Recognition of a Nocardioides DUF222 protein by a helical minibinder

The starting design was an 83-residue minibinder, modelled with its third and fourth helices and their connecting loop against a DUF222 domain-containing protein from Nocardioides.

Target sequence: MLSSWILEALGAAGTTASPLQVAKVVWSRHEEDLRSAGDLLFTWQIDLRTTAEAMAEAGNLLVEEAGCWALPAGTAVPDLARRAWSAEEIATAVEGYLSLLQAEHAGRPLRRSEVLADITAGTGRTGEQLEAMMCNISEVVREHDIVPLASYRPRSNVPVGVRPAVRAALTGE

Starting binder sequence: MSEKELQAEIWKEFEKYLEGLEKEIGKLGIKSKEEFKKFLKEFKESKDFQEQVKKYGGNKKIRDVFLYSFAEKLKEFIKKKLQ

All structures and effects on binding came from computation rather than measurement.

On binder helix 3, Gln52 and Tyr56 hydrogen-bonded to target His144, and the tyrosine also lay against target Leu170 and Thr171. In the binder loop, Asn59 bonded to the target backbone at Ala169 and Leu170, Ile62 touched Leu170, and the Lys61 backbone bonded to target Gln102. Along helix 4, Val65 met target Leu101 and Gln102, while Phe66, Tyr68 and Glu72 together covered target His105, Ile146 and Val147. Binder Ser69 bonded to the Val147 backbone, and Lys73 formed a salt bridge with target Asp145.

Each trial mutated the best binder so far, called the reference, and was compared with it.

1. The combination K61H, V65L, S69V and K73H was predicted to bind far worse than the start, with no reliable bound arrangement. Valine lacks the hydroxyl that suited Ser69 to the target's Val147 backbone, and mostly neutral histidine is a poor substitute for lysine opposite target Asp145. Either loss could have contributed.

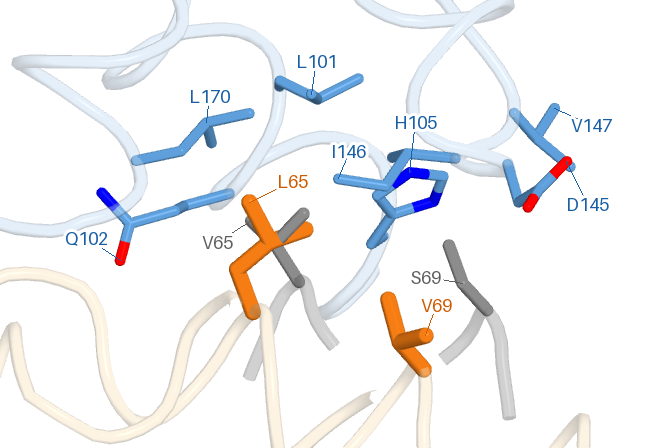
V65L and S69V near target Leu101, Gln102 and Val147, with old side chains gray, new ones orange and target residues blue. Only one of the repeated predictions is pictured each time, with dashes for its possible hydrogen bonds; only those that persist from model to model count as bonds in the text.

2. V65P alone was predicted to strengthen binding greatly. Proline kept valine's contacts with target Leu101 and Gln102 and added His105. Binder Ile62 now reached target Leu98, and binder Asp64 replaced Lys61 as the hydrogen-bond partner of Gln102. Removing a β-branched side chain near the start of helix 4 may have let this segment settle better against the target. The variant became the reference.

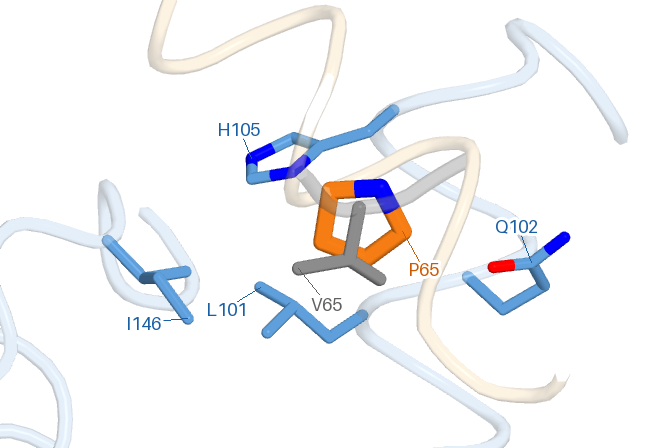
V65P beside target Leu101, Gln102, His105 and Ile146.

3. Together, R63L, D64T, S69E and K73N were computed to be strongly unfavorable, and the binder could not be placed with confidence. The mutations replaced the partners of target Gln102, Val147 and Asp145 at once. Adding a glutamate while removing a lysine near acidic Asp145 was plausibly one source of the penalty.

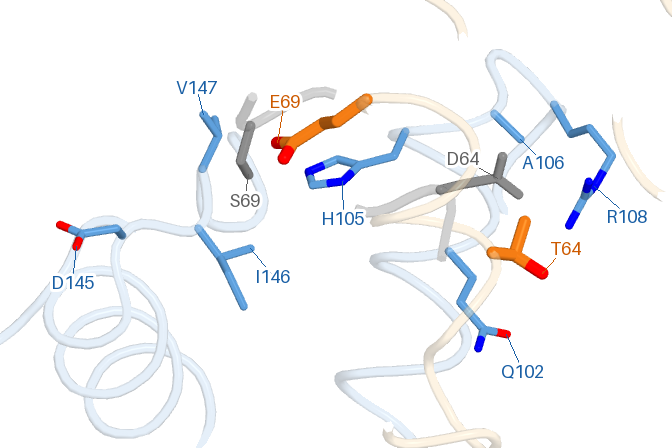
D64T and S69E with target Gln102, His105, Asp145 and Val147.

4. Q52R left predicted binding about the same. Arginine preserved glutamine's bond to the target's His144 backbone and added one to the Asp145 backbone, while binder Lys55 came against target Thr171. These extra contacts brought no evident benefit, and the mutation was not kept.

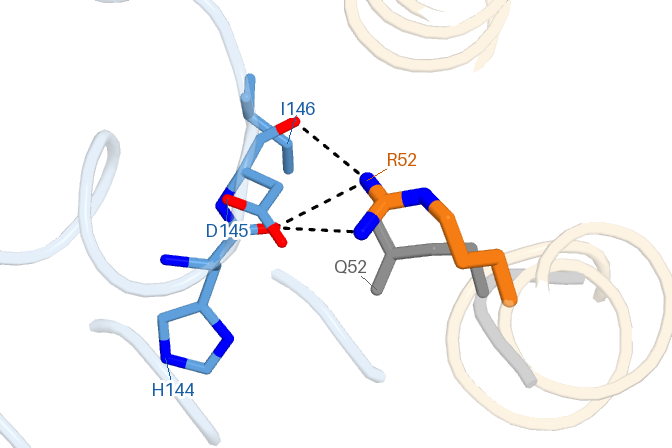
Q52R beside target His144, Asp145 and Ile146.

5. A variant carrying E19K, N59S, D64L and P65L was predicted to bind much more weakly. No dependable complex emerged. Serine may have been too short to reproduce Asn59's bonds to the target backbone, and a leucine side chain could not hydrogen-bond to target Gln102 as Asp64 had, but the individual effects were unresolved.

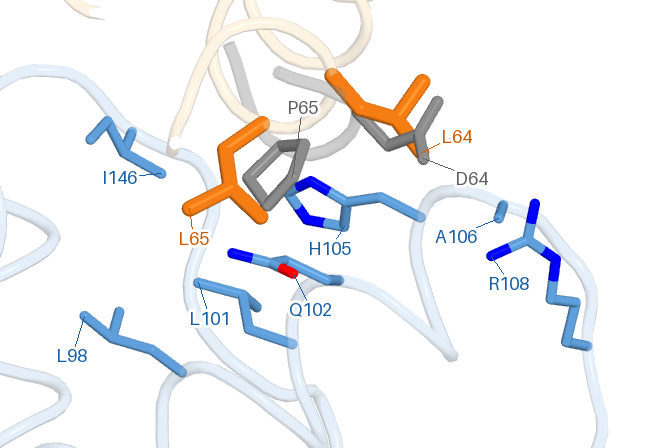
P65L and D64L near target Leu101, Gln102 and His105.

6. Y56N, I62V, R63S and K73R were predicted to weaken binding sharply, leaving the binder's position uncertain. Tyr56 and Ile62 had both rested on target Leu170, so shrinking them probably reduced the nonpolar cover there. Keeping a positive charge at binder position 73 was not enough to sustain the variant.

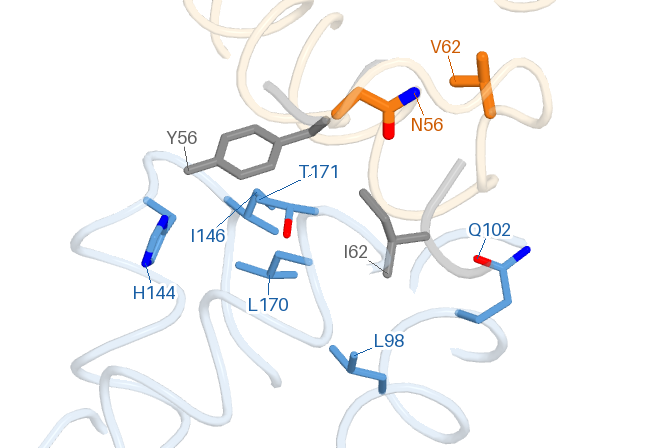
Y56N and I62V superimposed on the reference pose, near target Leu98, His144 and Leu170.

7. With Q52R, G58K, D64G and F70L, the design was predicted to bind more tightly. Arg52 bonded to the target backbone at His144 and Asp145, this time also forming a salt bridge with Asp145. Gly64 gave up aspartate's contacts, binder Lys61 regained its backbone bond to target Gln102, and Pro65 drew away from target His105. Binder Lys55 and Asn59 picked up target Thr171 and Gly172, respectively, while positions 58 and 70 had no lasting target contact before or after. Since Q52R alone had been neutral, the gain presumably needed at least one of its companions. All four were carried into the new reference.

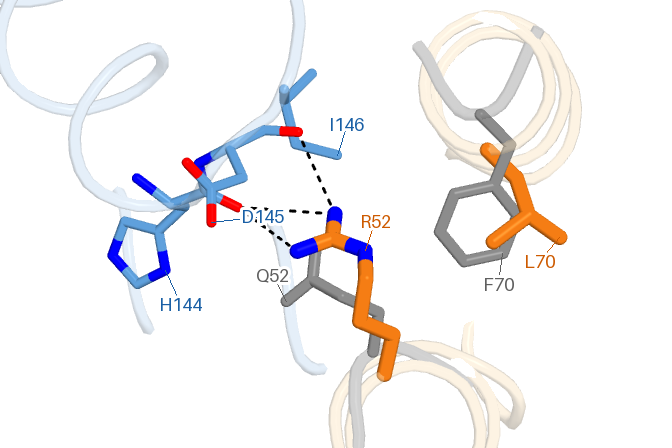
Q52R and F70L with target His144, Asp145 and Ile146.

8. The set I62S, P65W, Y68L and K73Y was predicted to bind far worse and gave no trustworthy pose. Serine withdrew a hydrophobic partner from target Leu98 and Leu170, and tyrosine removed the charge facing target Asp145. Bulky Trp65, or loss of the Tyr68 ring from target His105 and Val147, may have added to the cost.

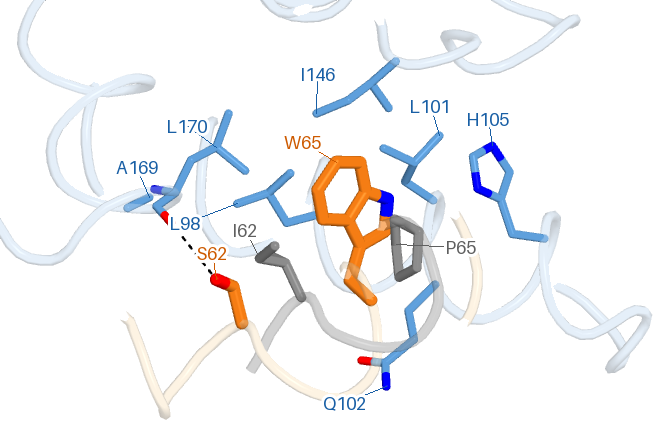
P65W and I62S near target Leu98, Leu101, Gln102 and Leu170.

9. F14L was computed to be unfavorable. Neither side chain at this helix 1 position steadily touched the target, and the only contact lost, binder Lys55 with target Thr171, hardly explained the result. The smaller residue may have altered the binder's internal packing.

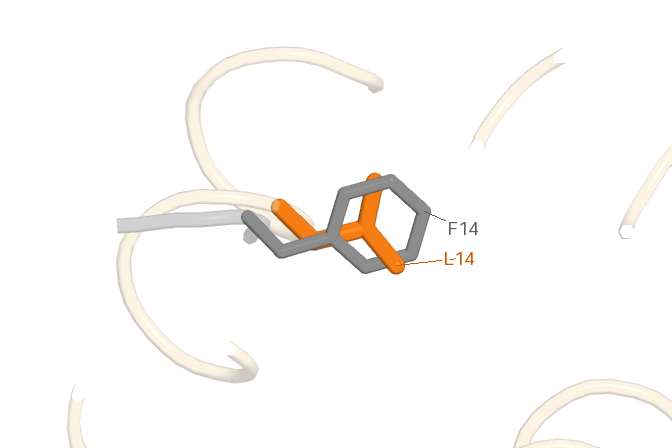
F14L in the binder, with no target residue close enough to show.

10. F36L, in helix 2, was predicted to weaken binding greatly. Phe36 had made no persistent target contact, yet the leucine variant could not be reliably positioned. The ring may have supported the fold that presented the binding helices.

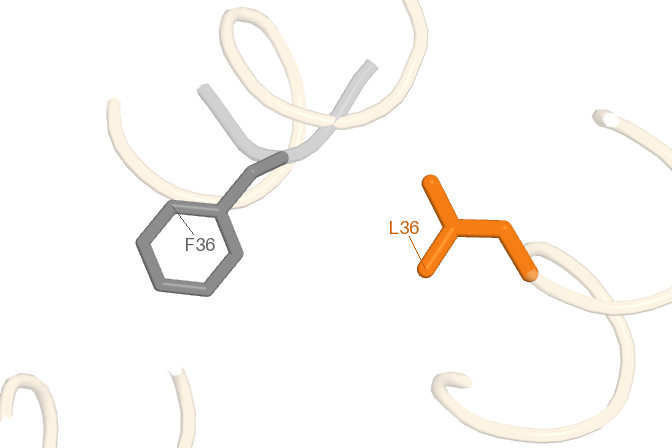
F36L overlaid on the reference pose, with no target residue nearby.

11. P65L was computed to be about neutral. Leucine retained the contacts with target Leu101 and Gln102 and reached Ile146, while binder Arg52 lost its salt bridge and Lys55 left target Thr171. Proline's ring therefore appeared dispensable in this background, although the reference kept Pro65.

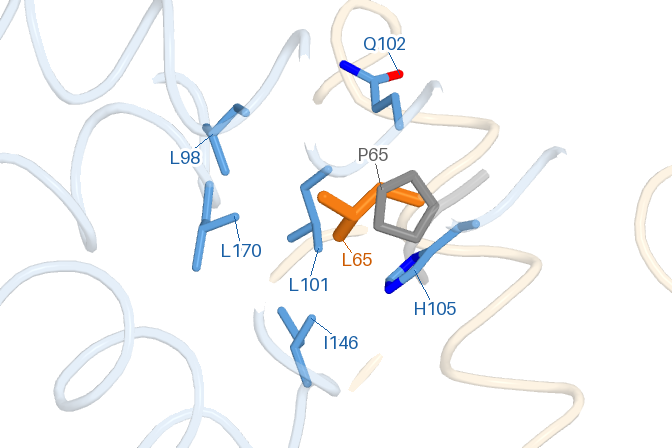
P65L among target Leu101, Gln102 and Ile146.

12. Combining K55G, I62V, E72D and K73I was predicted to weaken binding severely, and no convincing complex was found. Isoleucine could not replace the lysine's salt bridge to target Asp145, valine offered less surface to target Leu98 and Leu170, and glycine may have loosened helix 3. Their shares of the loss could not be separated.

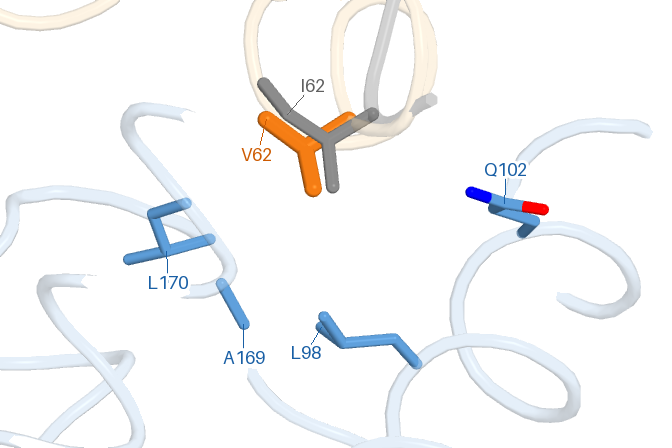
I62V near target Leu98 and Leu170.

13. The F66Y variant was predicted to bind much more weakly. Both rings only grazed target Ile146, but binder Arg52 lost its bond to the target's His144 backbone, and Lys55 parted from target Thr171. The added hydroxyl may have been hard to accommodate in a tight, nonpolar space, disturbing the neighboring interface.

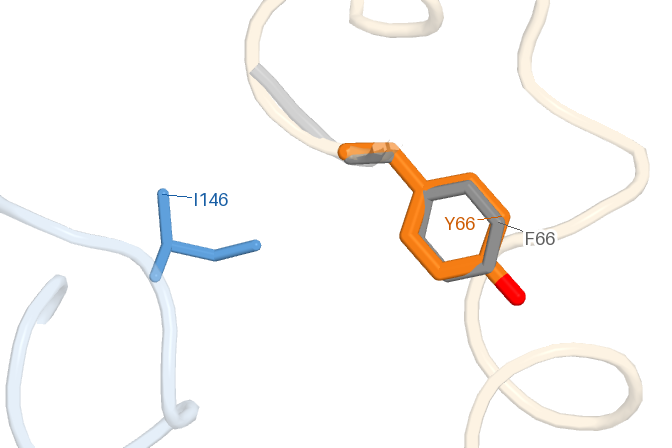
F66Y beside target Ile146.

14. N59D, K61R, F66H and K73F were together computed to be highly unfavorable. The binder shifted on the target. Asp59, lacking asparagine's amide donor, touched target Leu170 without either backbone bond, and Arg61 bonded to target Ala169 instead of Gln102. His66 leaned on target Ile146, while Phe73 met Asp145 without a complementary charge. Binder Arg52 also lost both backbone bonds, and a new salt bridge from binder Lys55 to Asp145 evidently did not compensate.

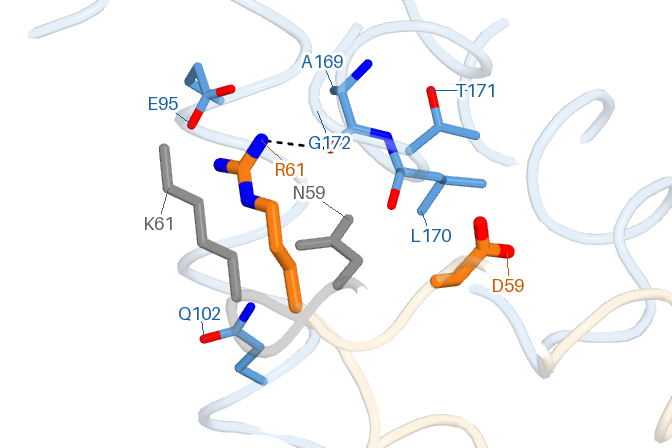
N59D and K61R near target Gln102, Ala169, Leu170 and Gly172.

15. E72A made essentially no difference to predicted binding. Glutamate and alanine each merely brushed target Val147, suggesting that the carboxylate contributed little at this helix 4 position. The reference was retained.

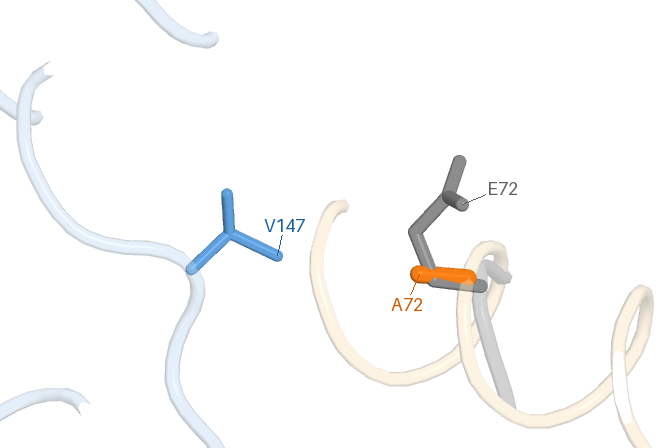
E72A beside target Val147.

16. A design with E24I, R52L, I62Q and K75E was predicted to bind far worse, with no well-defined placement. Binder Glu24 and Lys75 had not steadily engaged the target. Likelier causes were the loss of arginine's interactions with target His144 and Asp145 and the arrival of polar glutamine opposite target Leu98 and Leu170.

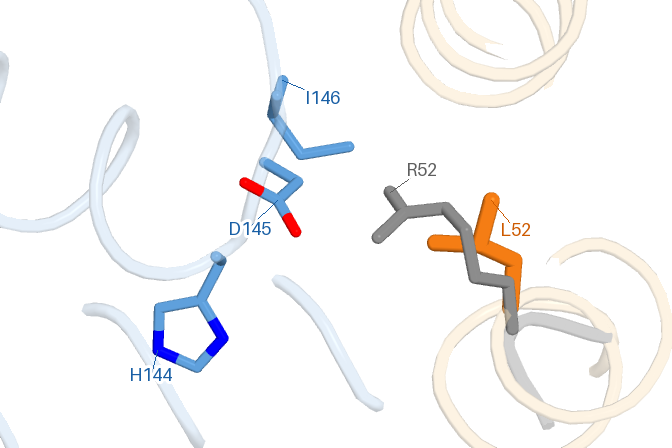
R52L superimposed on the reference pose, beside target His144, Asp145 and Ile146.

The best design was that of trial 7, carrying Q52R, G58K, D64G, V65P and F70L. Its interface was confidently modelled, and it was predicted to bind far better than the start.

Final binder sequence: MSEKELQAEIWKEFEKYLEGLEKEIGKLGIKSKEEFKKFLKEFKESKDFQERVKKYGKNKKIRGPFLYSLAEKLKEFIKKKLQ

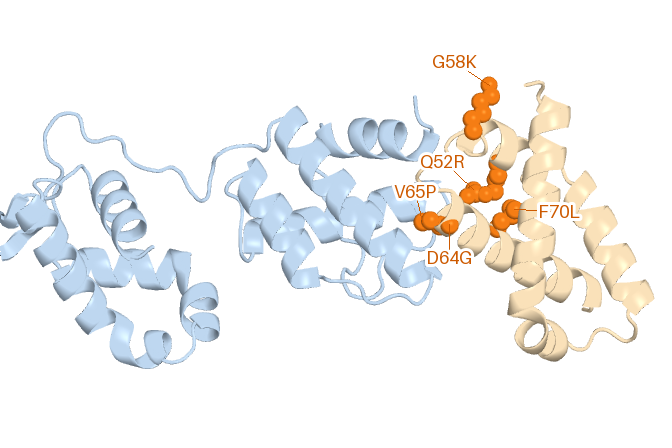
The final complex, with the target pale blue, the binder pale orange and side chains that differ from the start as orange spheres.

For this target, the predictions favored nonpolar packing combined with hydrogen bonds to the target backbone. The clearest preference was at binder position 65, facing target Leu101 and Gln102, where proline far surpassed valine and leucine later matched proline. The favored interface also placed hydrophobic Ile62 against target Leu98 and Leu170, aromatic Tyr56 and Tyr68 against target His144 and His105, and the hydrogen-bond donors Asn59 and Ser69 against the backbone. Positive Lys73 and Arg52 faced target Asp145, although arginine alone had brought no gain. Support for these other positions was less direct, because they were lost only in groups.

The predictions disfavored combinations that stripped several of these contacts, a hydroxyl on binder Phe66, and leucine in place of Phe14 or Phe36, even though those two rings lay away from the target.